# Side-chain swaps in a minibinder against a DUF6036 protein

The target was a DUF6036 domain-containing protein from Intrasporangiaceae: MNFDFDATQIRQLLDELDERLRAAGIAATVYVVGGAAISLHLPETERRTQDIDGITSEVRLAEIIAQMADELGLPEGWLNGAARPFLPPIPADALTPPTSPGLRVQLASLEQLLAMKLAAGRARDRGDIVALANALQVDPDEAILLTHEAYGTDALELLTTLEDVKSDAHALIPRRPKH

The starting binder had 94 residues: MSEEDRRDIAELERLIEQLLAIDNPDAQEIGRRLEHLLEMYRRGESWAVIRREYRRILEDKFSSFLMDPLLPTVIDFGFILRRLSRRREERRRQ

Co-folded model of the target and the binder:
Amino acid sequence: MNFDFDATQIRQLLDELDERLRAAGIAATVYVVGGAAISLHLPETERRTQDIDGITSEVRLAEIIAQMADELGLPEGWLNGAARPFLPPIPADALTPPTSPGLRVQLASLEQLLAMKLAAGRARDRGDIVALANALQVDPDEAILLTHEAYGTDALELLTTLEDVKSDAHALIPRRPKH
Amino acid sequence: MSEEDRRDIAELERLIEQLLAIDNPDAQEIGRRLEHLLEMYRRGESWAVIRREYRRILEDKFSSFLMDPLLPTVIDFGFILRRLSRRREERRRQ
Repeated sequence: MNFDFDATQIRQLLDELDERLRAAGIAATVYVVGGAAISLHLPETERRTQDIDGITSEVRLAEIIAQMADELGLPEGWLNGAARPFLPPIPADALTPPTSPGLRVQLASLEQLLAMKLAAGRARDRGDIVALANALQVDPDEAILLTHEAYGTDALELLTTLEDVKSDAHALIPRRPKH
Repeated sequence: MSEEDRRDIAELERLIEQLLAIDNPDAQEIGRRLEHLLEMYRRGESWAVIRREYRRILEDKFSSFLMDPLLPTVIDFGFILRRLSRRREERRRQ
């Protein structure tokens, strides 16, 4: 009953979805965020996740995702959109479907992933914040700036405060030597 | 209360009524929860307190991987309510 995906399993699930979409003649894009996106960007961290968090504009995915859950013994929400209302503005073409049937997987950038983790402000995300900051080679001040740049003032302040982002960045991200 | 505050309250009420008028139980529930946020504002609750409930609405109602046509309305509501709340807080600081 415990569900725990590594990067290989995430890719296998997305490949199966792609095959089903091709068979159905459906072209769709999924914009992937959260732990699954981190696992796919940084497979050397061996990060595991309990779900794939993402969004799509293709409504026909819902039935295929449910069929996969039933047929493969996956939990109901193995692909979900829990982060959707908390996303920074996404790239304008992030959900543009491919020109032929199948799945396009679009990963949120490392910058957007770090910004989302800092805006969420959850203690359980400490490892992710450290890993993302290291991959980006940013210190706390740079992480604060990129979070503010990702959301903009109005959207960030809708969800959290800049003060809380600053506090968390300084507490969690090591200062880096200047060169 | 400033004229800007009155315009914002009127727009918040309009968005609530828009949702309540939709013949869909989920839309109507969202409308009622947004109405509760406006009530919290009227009772004098700070934006920090209202934001916690606003985030719960987002989490409860908008976790689907599909684009929800109601989400832009709820986001607009949040922006308006935040600026209304923050203006009142700024006036209280003197």

The site had two main parts. The binder's third and fourth helices lay against target Asp154 to Thr160, with the third also covering target Pro85 and Phe86. The loop between these helices ran alongside target Thr56 and Asn80 to Arg84.

All structures and binding effects described here were computed, and none was measured. Each variant was built from the best design so far, the incumbent, and compared with it.

## 1. Positions 55 and 78

The first variant had valine in place of Arg55 and isoleucine in place of Gly78. In helix 3, Arg55 had touched target Phe86 and hydrogen-bonded to the backbone of target Leu159. In helix 4, Gly78 had grazed target Leu158.

The variant ranked far lower, and no reliable bound structure emerged. Losing the hydrogen bond or crowding the surface with a branched side chain could each have been responsible.

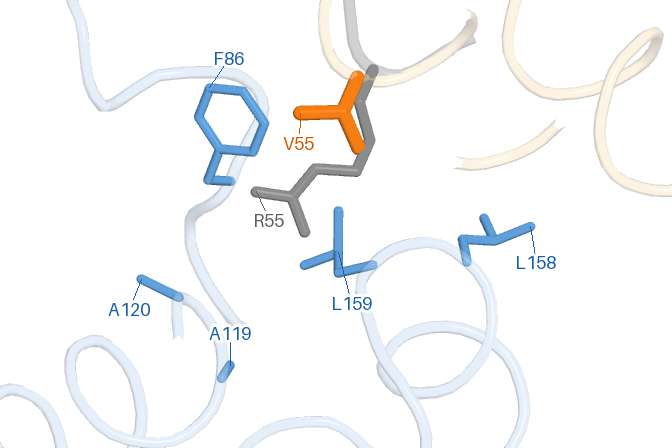
Valine (orange) in place of binder Arg55 (gray), with target residues including Phe86, Leu158 and Leu159 (blue). These views use one predicted model apiece and draw its polar contacts as dashes; the description keeps to bonds found in a majority of the models.

## 2. Positions 51 and 82

Histidine went in place of Arg51, and tyrosine in place of Arg82. Arg51, in helix 3, had lain along target Leu158 to Thr160 and bonded to the Thr160 backbone. Arg82, in helix 4, had formed a salt bridge with target Glu157.

The calculation strongly disfavored the pair and could not place the binder with confidence. Removing positive charges beside an acidic stretch of the target was a plausible cause.

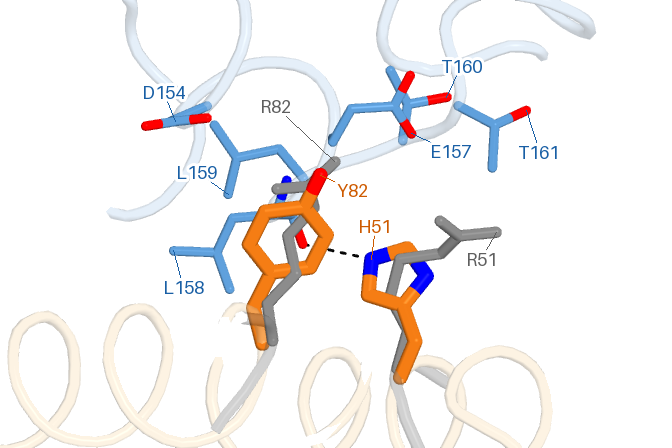
Histidine and tyrosine in place of binder Arg51 and Arg82, near target Asp154 and Glu157 to Thr161.

## 3. Positions 47 and 79

This variant carried phenylalanine in place of Trp47 (helix 3) and leucine in place of Phe79 (helix 4). Both old rings had touched target Leu158, and Phe79 had also met target Asp154 and Ala155.

Predicted affinity was higher, and both swaps were kept. Phe47 made only slight contact, while binder Leu79 still met target Asp154 and Leu158. Binder Arg82 gained a salt bridge to target Asp154, and binder Arg51 moved its hydrogen bond to the backbone of target Glu157. The smaller side chains may have let the arginines settle better.

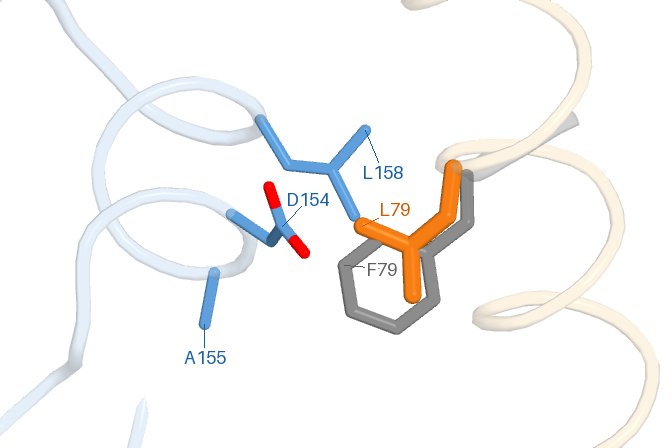
Leucine in place of binder Phe79, beside target Asp154, Ala155 and Leu158.

## 4. Positions 51 and 65

Tyrosine was put in place of both Arg51 and Phe65. Arg51 had spanned target Glu157 to Thr160. Phe65, in the loop, had occupied a pocket lined by target Gly54 to Thr56, Leu61, Ile65 and Asn80.

The result ranked far below the incumbent, with no dependable model of the complex. The cause could have been the lost arginine, a hydroxyl forced into the pocket, or both.

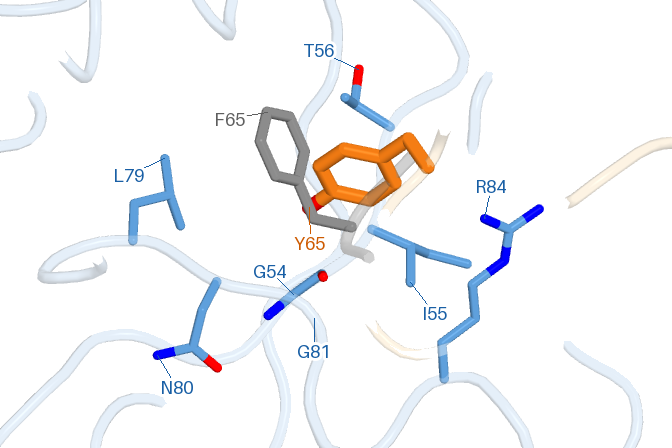
Tyrosine in place of binder Phe65, laid onto the earlier design's pose, near target Gly54 to Thr56 and Leu79 to Gly81.

## 5. Positions 65 and 78

Next came tryptophan in place of Phe65, the pocket residue, and methionine in place of Gly78, which had scarcely reached target Leu158.

The calculation favored this variant, making it the incumbent. Trp65 hydrogen-bonded to the backbone of target Gly54 and reached target Leu79 and Gly81, while Met78 rested on target Leu158. Either swap could have helped by burying more nonpolar surface.

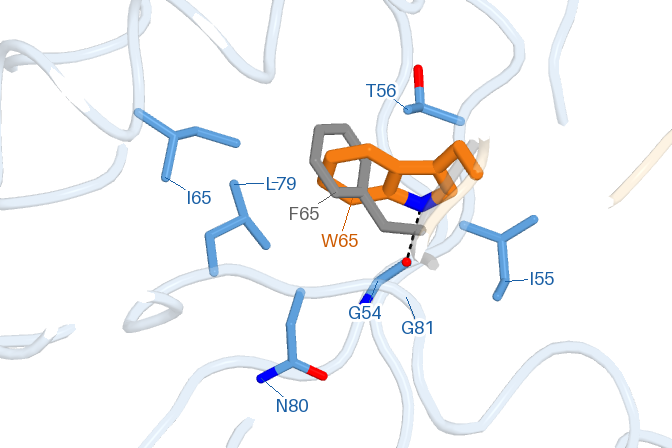
Tryptophan in place of binder Phe65, among target Gly54, Thr56, Ile65, Leu79 and Asn80.

## 6. Positions 17 and 69

Aspartate was introduced in place of both Glu17, in helix 1, and Pro69, in the loop. Neither had made lasting contact with the target.

Predicted affinity was essentially unchanged, and the incumbent stayed. Neither aspartate engaged the target, which probably explained the indifference, although some contacts shifted elsewhere.

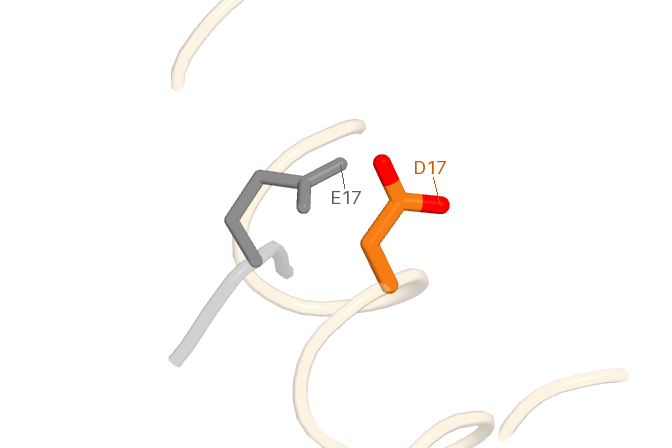
Aspartate in place of binder Glu17, with no target residue near enough to draw.

## 7. Positions 64 and 65

The loop received glycine in place of Ser64 and methionine in place of Trp65. Ser64 had no stable contact in the incumbent, whereas Trp65 had filled the pocket and bonded to target Gly54.

This variant ranked higher, and both swaps were carried forward. Met65 reached target Val30 as well as Gly54 to Thr56, Ile65, Leu79 and Asn80. The Gly64 backbone bonded to that of target Gly81, the Met65 backbone to that of target Thr56, and both to target Arg84. Glycine's conformational freedom and methionine's flexibility probably helped the loop lie closer, though their contributions were not separated.

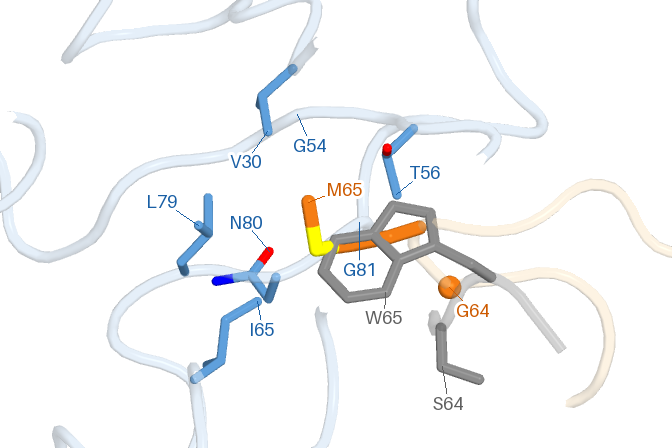
Glycine and methionine in place of binder Ser64 and Trp65, with target Val30, Thr56, Ile65 and Gly81.

## 8. Positions 47 and 66

The swaps were tryptophan in place of Phe47 and glycine in place of Leu66. Phe47 had brushed target Glu157 and Leu158, and Leu66, in the loop, had covered target Thr56, Ser57 and Val59.

Predicted affinity was lower. Trp47 lay against target Leu158, but Gly66 retained only a backbone hydrogen bond to target Arg84. The missing leucine packing was a likely cost, although the tryptophan also undid part of variant 3.

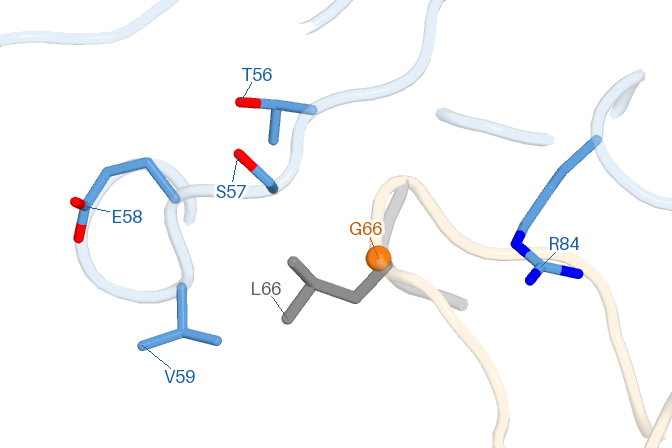
Glycine in place of binder Leu66, beside target Thr56 to Val59 and Arg84.

## 9. Positions 64 and 78

Alanine stood in place of Gly64, and histidine in place of Met78. Gly64 had bonded to target Gly81 and Arg84, and Met78 had leaned on target Leu158.

The pair was heavily disfavored by the calculation. Ala64 lost those hydrogen bonds. His78 still touched target Leu158, but binder Arg82 no longer did. Even a methyl group may have disturbed the loop, and the more polar histidine may have added to the penalty.

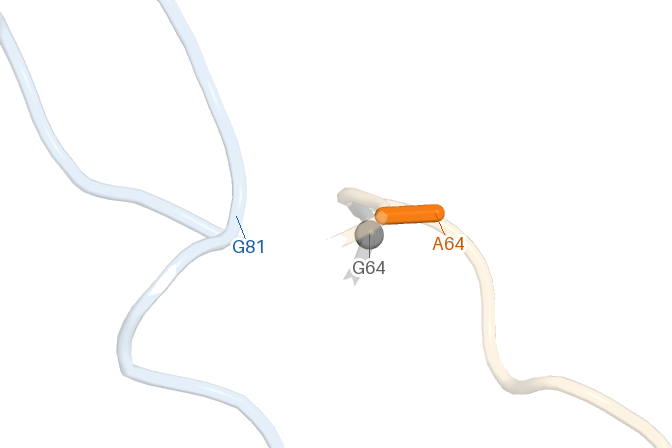
Alanine in place of binder Gly64, next to target Gly81.

## 10. Positions 65 and 66

This variant had histidine in place of Met65 and tryptophan in place of Leu66. Met65 had filled the pocket, with Leu66 alongside on target Thr56, Ser57 and Val59.

It ranked much lower. His65 merely skimmed target Gly81, while Trp66 took over much of the pocket and binder Gly64 lost its bond to target Gly81. The loop had apparently shifted to bury the more hydrophobic residue, at the expense of its backbone pairing.

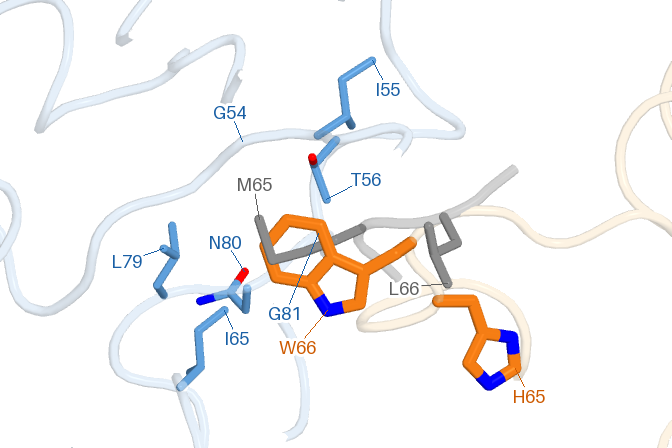
Histidine and tryptophan in place of binder Met65 and Leu66, near target Gly54, Thr56, Ile65 and Leu79 to Gly81.

## 11. Positions 59 and 63

Phenylalanine went in place of Glu59, and tryptophan in place of Ser63. Glu59, in helix 3, had touched target Phe86. Ser63, in the loop, had hydrogen-bonded to the backbone of target Ala82.

Predicted affinity was far lower. Phe59 still met target Phe86, but Trp63 lay on target Pro85, which binder Phe62 no longer touched. The bulky ring may have displaced its neighbor while giving up serine's hydrogen bond.

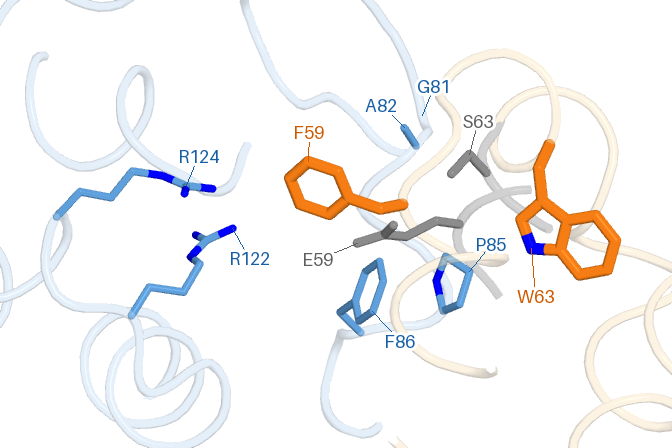
Phenylalanine and tryptophan in place of binder Glu59 and Ser63, with target Gly81, Ala82, Pro85 and Phe86.

## 12. Positions 65 and 69

The loop took tryptophan in place of Met65, which had reached across the pocket to target Val30, and tyrosine in place of Pro69, which had no regular partner.

The calculation disfavored the variant. Trp65 touched only target Thr56 and Ala62, and Tyr69 found no stable contact. Although tryptophan had been part of the gain in variant 5, methionine seemed to suit this glycine-containing loop better. Removing the proline could also have altered the loop's shape.

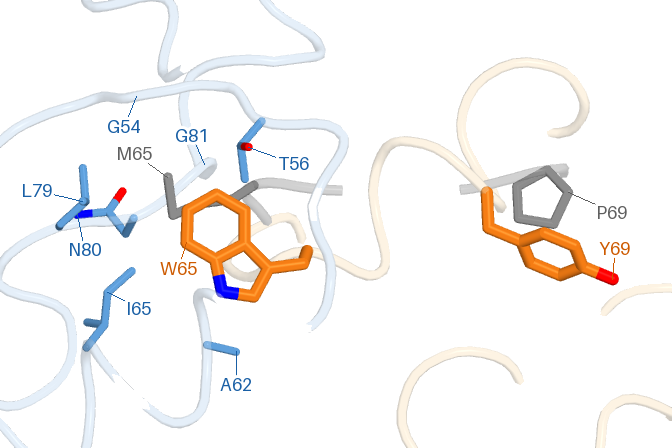
Tryptophan and tyrosine in place of binder Met65 and Pro69, with target Thr56, Ala62, Ile65 and Asn80.

## 13. Positions 62 and 64

Aspartate was put in place of Phe62, and tyrosine in place of Gly64. Phe62, ending helix 3, had covered target Pro85, and Gly64 had bonded to target Gly81 and Arg84.

The variant ranked lower. Asp62 had no lasting contact, and Tyr64 lay on target Asn80 and Ala82 without glycine's hydrogen bonds. Both losses plausibly mattered. The contacts did not explain why the drop was smaller than in variant 9.

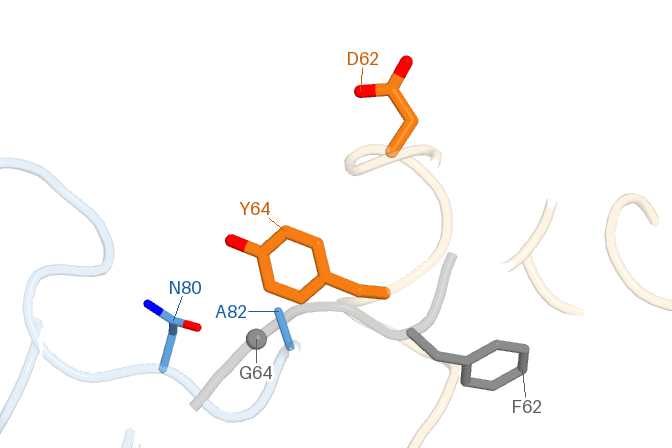
Aspartate and tyrosine in place of binder Phe62 and Gly64, with the old binder laid onto the new pose, near target Asn80 and Ala82.

## 14. Positions 65 and 67

Here the swaps were valine in place of Met65, the pocket residue, and glutamine in place of Met67, a loop residue that had only grazed target Arg84.

Predicted affinity was much lower. Val65 hardly touched target Gly81, Gln67 made only glancing contacts, and binder Ser63 and Gly64 lost their bonds to target Ala82 and Gly81. Valine was probably too short to anchor the loop in the pocket.

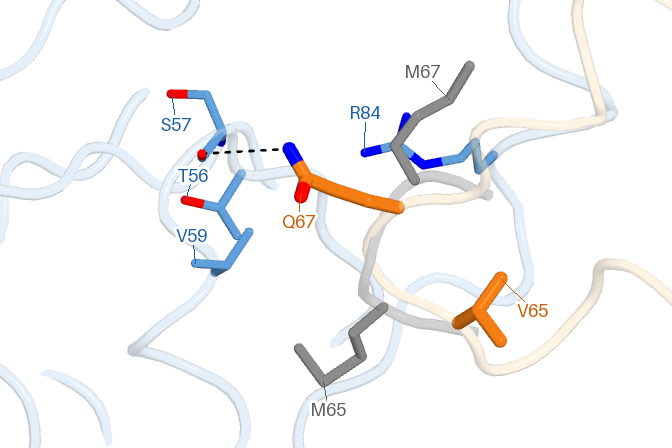
Valine and glutamine in place of binder Met65 and Met67, with the old binder laid onto the new pose, near target Thr56, Ser57, Val59 and Arg84.

## 15. Positions 63 and 82

Phenylalanine appeared in place of both Ser63 and Arg82. Ser63 had bonded to target Ala82, and Arg82 had formed salt bridges with target Asp154 and Glu157.

This variant ranked below the incumbent. Phe63 made no consistent contact, and Phe82 touched the two acidic residues but offered no charge to pair with them. Either loss of polar interactions could have accounted for the decline.

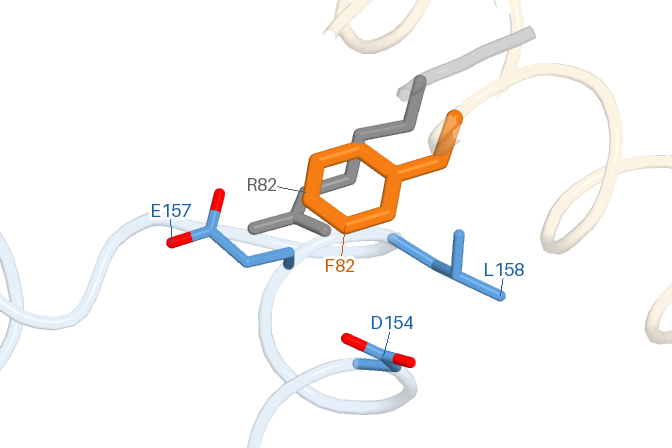
Phenylalanine in place of binder Arg82, facing target Asp154, Glu157 and Leu158.

## The best design and what the predictions favored

Variant 7 was the best overall: MSEEDRRDIAELERLIEQLLAIDNPDAQEIGRRLEHLLEMYRRGESFAVIRREYRRILEDKFSGMLMDPLLPTVIDFMLILRRLSRRREERRRQ

It differed from the start by Phe47, Gly64, Met65, Met78 and Leu79. It ranked far higher than the starting binder, and its interface was predicted with confidence.

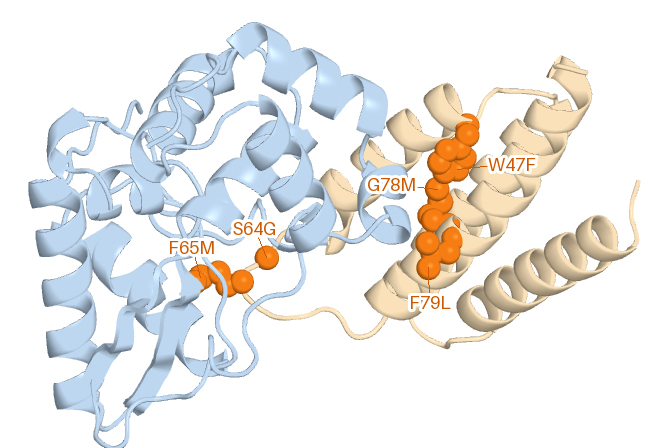
The final complex, with the target pale blue, the binder pale orange and the side chains that differ from the start as orange spheres.

Because swaps came in pairs, the preferences at single positions remained inferences. In the binder's loop, the predictions favored a small hydrogen-bonding residue at 63, glycine at 64, a long, flexible hydrophobic side chain at 65 and leucine at 66. This combination filled the pocket while pairing the backbone with target Thr56 and Gly81.

On the binder's helices, they favored nonpolar packing: Leu58 and Phe62 over the target's Pro85 and Phe86 patch, and Tyr54, Met78 and Leu79 around target Leu158. Arginines completed the interface, bonding to the target backbone from binder positions 51 and 55 and pairing with target Asp154 and Glu157 from position 82.

The predictions disfavored variants that removed those arginines, put large rings at 63, replaced Gly64 or Leu66, or offered the pocket a short or polar side chain at 65.